The target is 4a-hydroxytetrahydrobiopterin dehydratase from Saccharomycetales.

Target sequence: MYNKITKCRAVSTNVKLLPEVLVQMKLAPQWTLKDESRLCRETIKFKDFETTWSFLNQLSMRAHLWGHHPTISTTYNKVDLELTTHDIEGGPAISDIDIKMAKRIEHYVNLYK

Starting nanobody, numbered sequentially along the chain: QVQLVESGGGLVQAGGSLRLSCAASGFTLENTIAAWFRRAPGKEREFVAAIGTSGIRTFYTDSVKGRFTISRDHAKNTVSLQMNSLRPEDTAVYYCATLDLEDLKQYWGQGTRVTVSA

This is the structural model for those sequences.
């Protein structure tokens, strides 16, 4: 029987500060804010299918460990990612774990791209 | 102990000026985005202005553009808000807030009251 990993309680980042957070944390311009609630990553293109799925496997293990799961869309060697937090009062918003996950994703992109 | 302390609030006539200051103790503002928010009686807290880590990038809500100027002084570990051409609708409690980019922790001051009389 698997134990479910409980997601850490997230703290919402003020939406008016998010563009500057993205710039200062070197997540702009490849990460953008949509609908004041979603961080969207510009499509990532990897060398080949095997490299793409190596990246996805590593990402999936971190997502499981942190209990925070990006929306992942992939075709062959391309990956699209979105991040949001649903368990904040007031409905979906960007939280600290979204920013931390985006930074971790950029680390993996640098490792595999 | 970590805290932000606002000062400089008070009573001023419409058209006047005030300068708010926010001093950090127990932590450095060096790697923070700093901002001012305000809450008018009976209203929700609203964003007023923000300033990036270097002091170069600044952002303002539309109703204060051209009248308010946010600035920071890393040597004094402070953030300031120069408020000119004040209007009665600027009456509010003004809060200093910071977001530390290393740990993403947000800190808030206790607020300082600004009253603009007609």
């Amino acid at each position: 029987m698997y134990n479910k990993i409980t997601k850490c309680r997230a703290v919402s980042t003020n939406v008016k500060l998010l563009p500057e957070v993205l710039v200062q944390m070197k997540l702009a311009p490849q990460w953008t804010l949509k609908d004041e609630s979603r961080l969207c990553r510009e499509t990532i293109k990897f060398k080949d299918f095997e490299t793409t799925w190596s990246f996805l496997n590593q990402l999936s293990m971190r997502a499981h460990l942190w209990g925070h799961h990006p929306t992942i869309s992939t075709t062959y060697n391309k990956v699209d990612l979105e991040l949001t937090t649903h368990d904040i009062e007031g409905g979906p918003a960007i939280s600290d774990i979204d920013i931390k996950m985006a930074k971790r994703i950029e680390h993996y992109v640098n490792l595999y791209k | 102990q970590v805290q932000l302390v606002e000062s400089g609030g008070g009573l001023v006539q419409a058209g006047g000026s005030l300068r708010l200051s926010c001093a950090a103790s127990g932590f450095t503002l060096e790697n923070t985005i700093a901002a001012w928010f305000r809450r008018a009686p009976g209203k929700e807290r609203e964003f007023v202005a923000a300033i990036g880590t270097s002091g170069i990038r600044t952002f303002y809500t539309d109703s204060v553009k051209g009248r308010f100027t946010i600035s920071r002084d890393h040597a004094k570990n402070t953030v300031s808000l120069q408020m000119n051409s004040l209007r009665p609708e600027d009456t509010a409690v003004y809060y200093c807030a910071t977001l530390d980019l290393e740990d993403l922790k947000q800190y808030w001051g206790q607020g300082t009251r600004v009253t603009v009389s007609a």

Every structure and binding effect described here is predicted by computation, not measured.

The first design, I33->Y/A50->V/F59->R, is expected to reduce affinity sharply. In the starting binder, I33 in CDR1 rests against target E20 and V21, while in CDR2, A50 grazes target L17 and F59 lies against E20. The variant cannot be placed reliably, so its contacts are unknown, though the larger side chains may crowd this target helix. The starting nanobody remains the parent sequence, the best so far and the base for further edits.

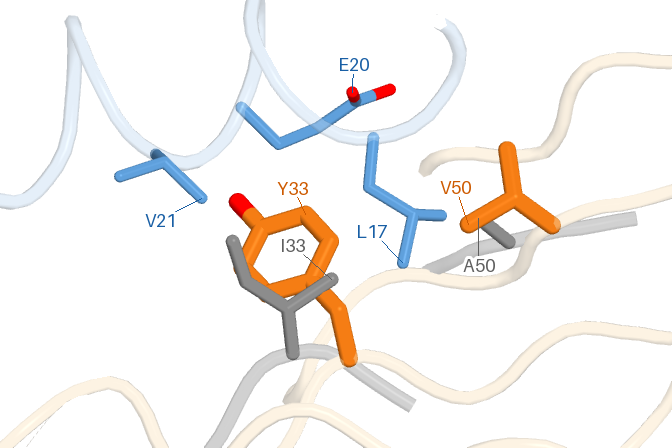
I33->Y and A50->V near target L17, E20 and V21, with old side chains gray, new ones orange and target residues blue. The close-ups each come from a single predicted structure, whose polar contacts are dashed; the description keeps to bonds found in a majority of the models.

With R57->K/L101->A/D103->W, computed binding goes far down. Binder R57 in CDR2 normally forms a salt bridge with target E20. In CDR3, L101 covers target V21, Q24 and M25, and D103 just reaches target K100. No dependable arrangement emerges after the edits. Lysine keeps the charge, but alanine gives up most of leucine's nonpolar surface, which is one possible cost.

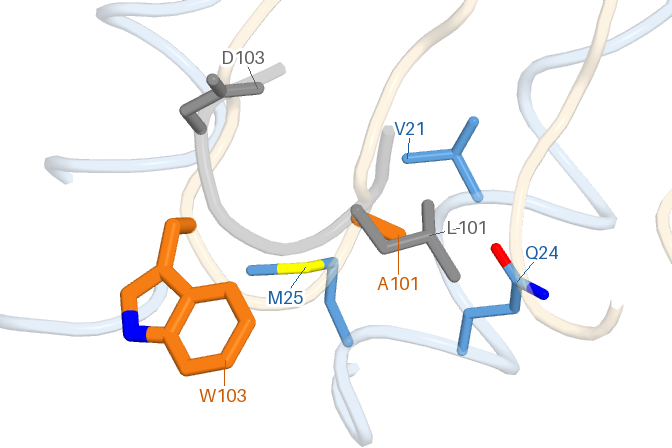
L101->A and D103->W beside target V21, Q24 and M25.

T53->H/L99->D/L104->W is also expected to reduce affinity greatly. In the parent sequence, T53 in CDR2 hydrogen-bonds to target Q24, while CDR3 sets L99 against target V21 and L104 against target M25, D96, I99 and K100. The new contacts are unresolved. Burying an aspartate beside valine could be costly, and tryptophan may not fit between the helices.

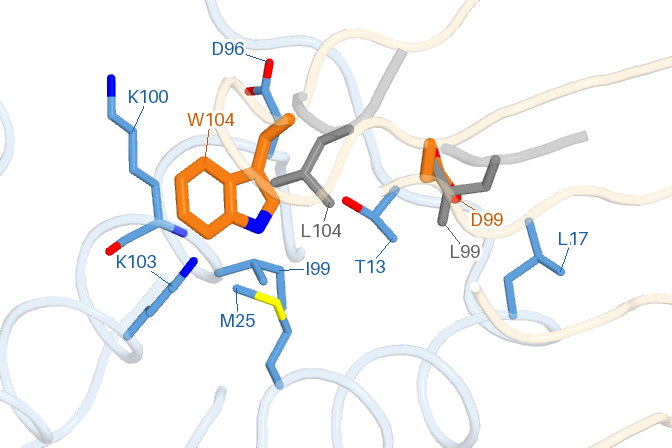
L104->W and L99->D with target L17, M25, D96, I99 and K100.

Computed binding falls steeply for T53->V/L104->P, and the model finds no convincing complex. Valine lacks the hydroxyl that binder T53 offers target Q24. Proline restricts the CDR3 backbone and may be unable to fill leucine's place by target M25 and I99.

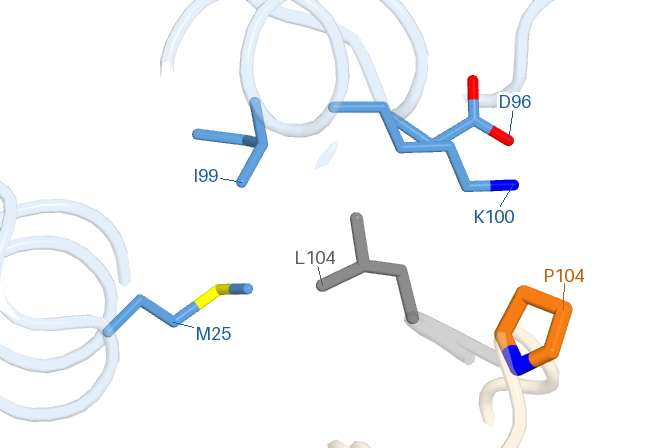
L104->P overlaid on the parent's pose, near target M25, D96, I99 and K100.

A35->V/G52->R sends computed binding far down as well. Both original residues are tiny: A35 in CDR1 skims target L17, and G52 in CDR2 skims target E20. Light contact need not mean spare room, and these sites may be too tight for larger residues, although the variant's placement is too uncertain to confirm it.

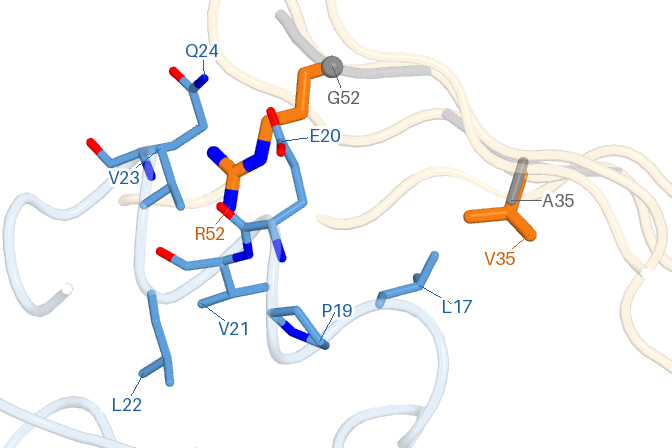
G52->R and A35->V overlaid on the parent's pose, along target L17, E20 and Q24.

The design G52->Y/R57->Y/F59->L is expected to reduce affinity severely. All of these CDR2 positions face target E20 in the parent sequence. No trustworthy structure results, but neutral tyrosine cannot replace arginine's salt bridge, and a ring in place of glycine may obstruct the helix.

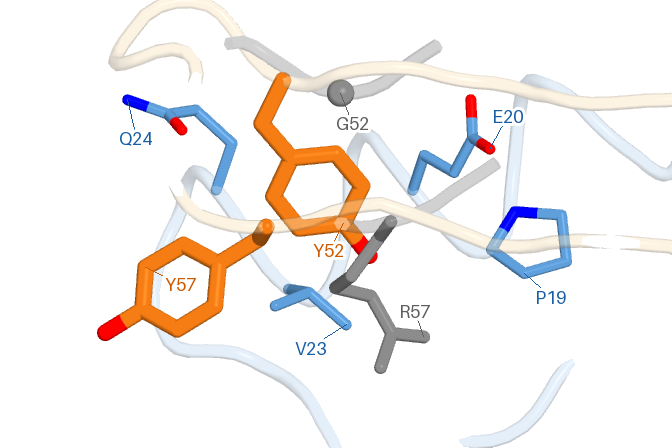
R57->Y and G52->Y facing target P19, E20, V23 and Q24.

I33->L/L101->Y leaves computed binding about level. Binder residue 33 moves from target E20 and V21 to L17, while Y101 keeps leucine's partners, target V21, Q24 and M25. The nanobody shifts, bringing its F47 against target N14 and its A50 and F59 against target L17. In exchange, binder F37 leaves target N14, and binder T53 and Q106 lose their hydrogen bonds. Gains and losses appear to cancel, and neither edit is kept.

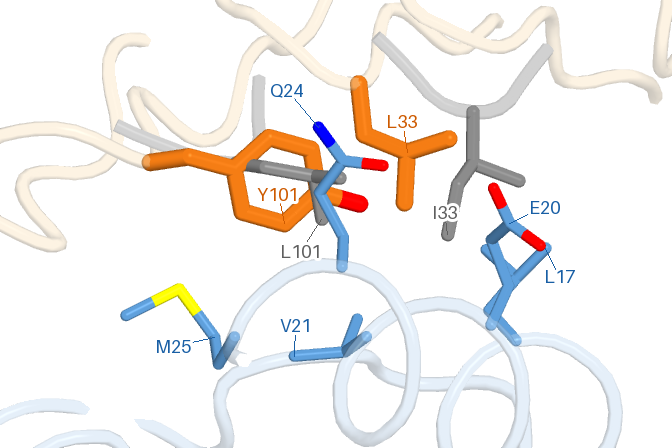
L101->Y and I33->L with target L17, E20, V21, Q24 and M25.

E30->S/L99->I is expected to enhance affinity. Position 30 in CDR1 makes no lasting contact in either form. Binder residue 99 switches from target V21 to L17, and binder A35 now settles against L17 too. Isoleucine branches closer to the backbone than leucine and may make a snugger hydrophobic cluster there, though a contribution from S30 cannot be excluded. This design becomes the parent sequence.

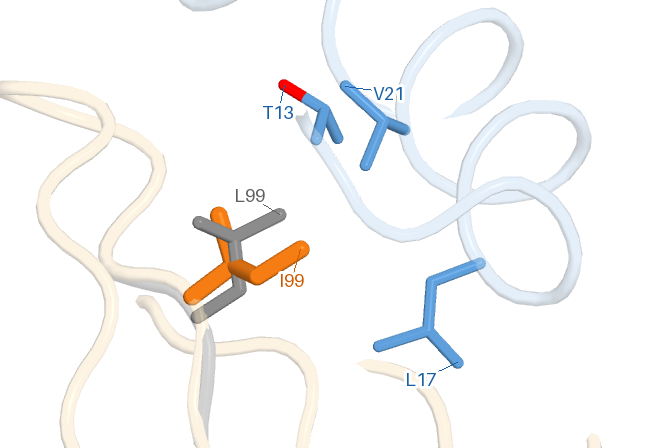
L99->I among target T13, L17 and V21.

With I99->L/L101->T, computed binding drops heavily. In the parent sequence, I99 meets target L17 and L101 meets target Q24 and M25; the variant has no well-defined position. Besides undoing the isoleucine edit, it puts a short, polar threonine beside methionine, probably a poor substitute for leucine.

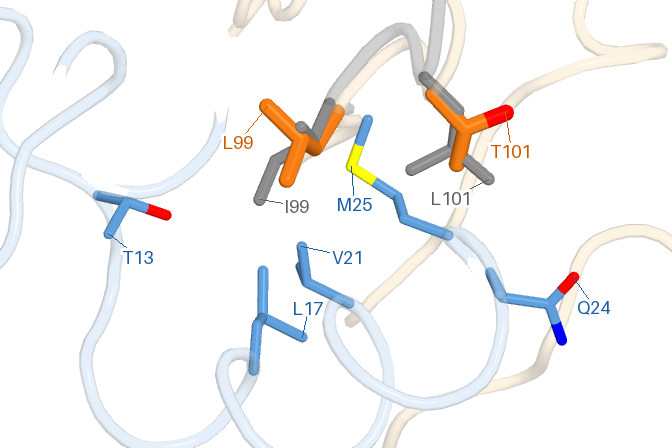
L101->T and I99->L near target L17, V21, Q24 and M25.

T53->V/F59->I/I99->D is expected to reduce affinity by a wide margin. The replaced residues engage target Q24, E20 and L17, respectively, and their successors cannot be located with confidence. As in the earlier design with aspartate at binder position 99, a charge in nonpolar surroundings is a plausible cause.

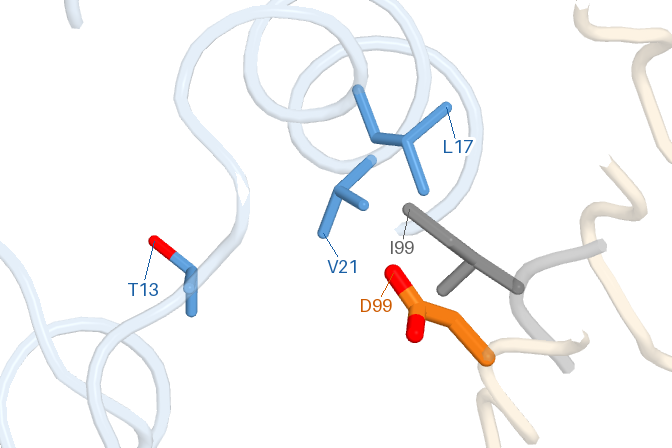
I99->D beside target T13, L17 and V21.

Computed binding goes sharply down with A35->F/L101->Y. Binder A35 had touched target L17, and L101 target Q24 and M25, but no credible complex remains. Because Y101 was tolerated in another background, suspicion falls on phenylalanine overfilling alanine's small space.

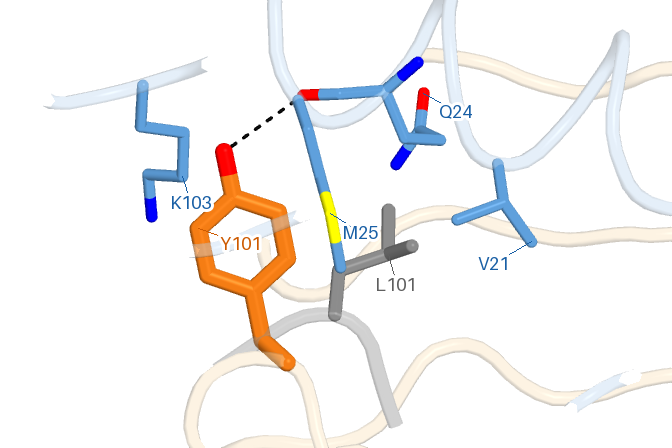
L101->Y with target V21, Q24, M25 and K103.

T32->S/I56->V/Q106->E is expected to leave affinity essentially unchanged. Positions 32 in CDR1 and 56 in CDR2 have no persistent target partner before or after. In CDR3, residue 106 moves its hydrogen bond from the backbone of target S12 to that of N14 and leans on T13 and N14. Binder R57 gains target V23, while binder L104 loses target M25. The parent sequence stays.

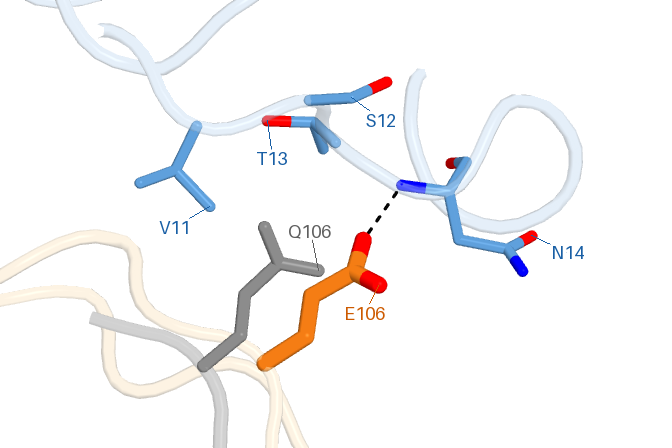
Q106->E by target V11, S12, T13 and N14.

For T53->V/Q106->E, computed binding again holds roughly steady. Binder V53 touches target Q24 without threonine's hydrogen bond, and E106 bonds to the backbone of target N14 instead of S12. Binder R57 and L104 change as in the previous design. The bond to Q24 thus seems dispensable here, but these edits are not carried forward.

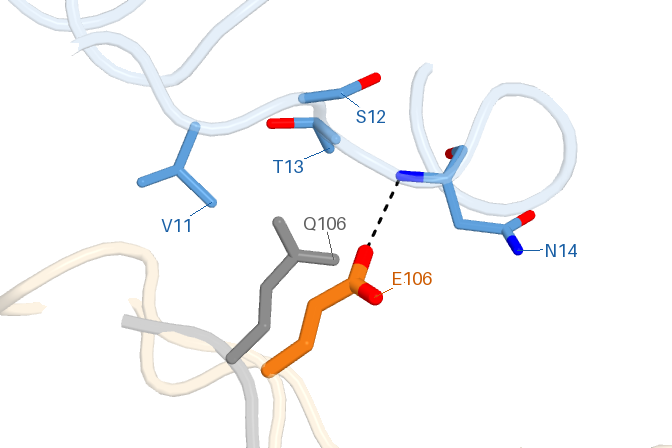
Q106->E alongside the target loop from V11 to N14.

With T32->S/I56->V/F59->H, computed binding goes up. Binder F59 had rested on target E20, whereas H59, like S32 and V56, makes no consistent contact. Elsewhere, binder R57 gains target V23 and binder Q106 gains target T13. The first two edits brought no benefit alongside Q106->E, which points toward histidine without isolating it, and the contacts do not clearly explain the gain. All three edits enter the parent sequence.

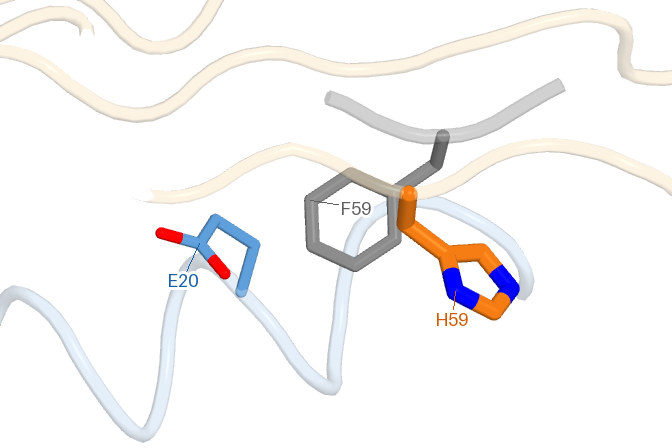
F59->H near target E20.

T53->L/R57->K/I99->Y is expected to reduce affinity strongly. Binder L53 touches target Q24 without hydrogen bonding, and K57 only brushes target E20 and V23, losing the salt bridge. Binder Y99 turns from target L17 to T13 and V21. Binder F37 also loses L17 and Q106 loses T13, though L104 gains target K100. Lysine's shorter reach and the disrupted cluster around L17 may both matter.

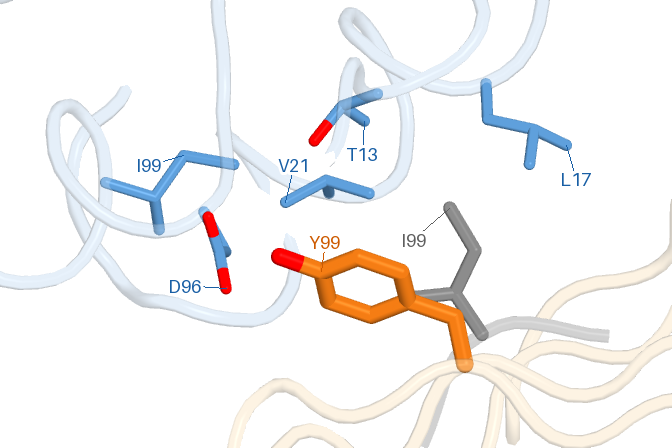
I99->Y among target T13, L17, V21, D96 and I99.

Computed binding goes down with A35->G/T53->F/L104->F, though less drastically. Binder G35 nearly loses target L17, which binder I33 now reaches. F53 trades the hydrogen bond to target Q24 for simple contact, and F104 keeps target M25, D96 and I99 while adding K100. The added contacts may not make up for alanine's missing methyl group, or the rings may fit awkwardly.

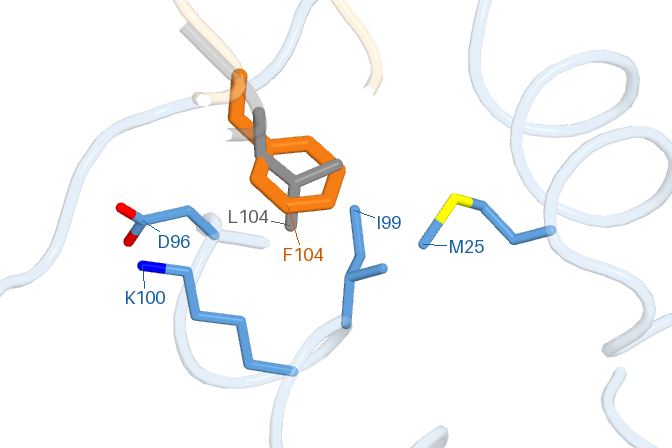
L104->F against target M25, D96, I99 and K100.

R57->Y/Q106->W is expected to reduce affinity drastically and yields no reliable binding geometry. In the parent sequence, R57 pairs with target E20 and touches V23, while Q106 bonds to the backbone of target S12 and N14. Bulky aromatic residues probably cannot reproduce these polar interactions.

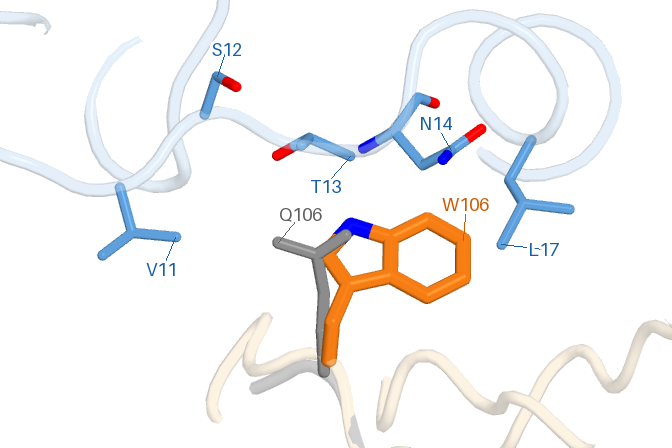
Q106->W overlaid on the parent's pose, near target S12, T13, N14 and L17.

Computed binding plunges with G52->L/L101->D/L104->G. Binder G52 had sat close to target E20 and Q24, while the leucines together covered target V21, Q24, M25, D96 and I99. The new arrangement is uncertain, but the edits plausibly add bulk where space is short and strip hydrophobic cover from target M25.

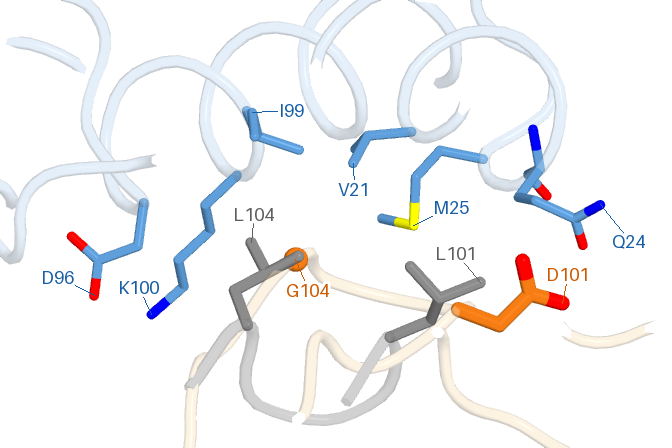
L104->G and L101->D with target V21, Q24, M25, D96 and I99.

The best design overall is E30->S/T32->S/I56->V/F59->H/L99->I. Together these edits are expected to enhance affinity greatly over the start, and the interface is modelled with moderate confidence.

Final sequence: QVQLVESGGGLVQAGGSLRLSCAASGFTLSNSIAAWFRRAPGKEREFVAAIGTSGVRTHYTDSVKGRFTISRDHAKNTVSLQMNSLRPEDTAVYYCATIDLEDLKQYWGQGTRVTVSA

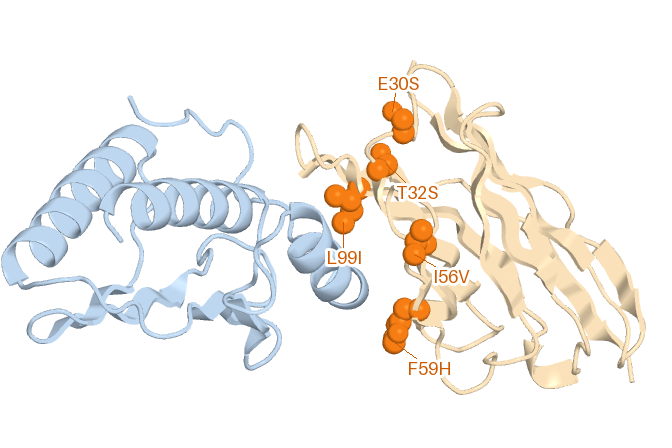
The final complex, with the target pale blue, the binder pale orange and side chains that differ from the start as orange spheres.

Against this target, the predictions favor closely fitted nonpolar side chains flanked by polar anchors. Target L17 is best served by binder I99, a small A35 and framework F37, with framework F47 against neighbouring target K16. Binder I33 covers target E20, V21 and Q24, and leucines at binder positions 101 and 104 cover the patch around target M25. The favored anchors are arginine at 57, for the salt bridge to target E20, and glutamine or glutamate at 106, for bonding to the target loop's backbone. Binder position 53 accepts threonine or valine beside target Q24, and histidine at 59 is compatible with the best predicted binding despite lacking a steady contact.

Since edits always come in groups, the warnings are inferences. The predictions disfavor designs that enlarge binder positions 35 or 52, replace R57, put aspartate or tyrosine at 99, make 101 small or charged, or exchange L104 for glycine, proline or an aromatic residue.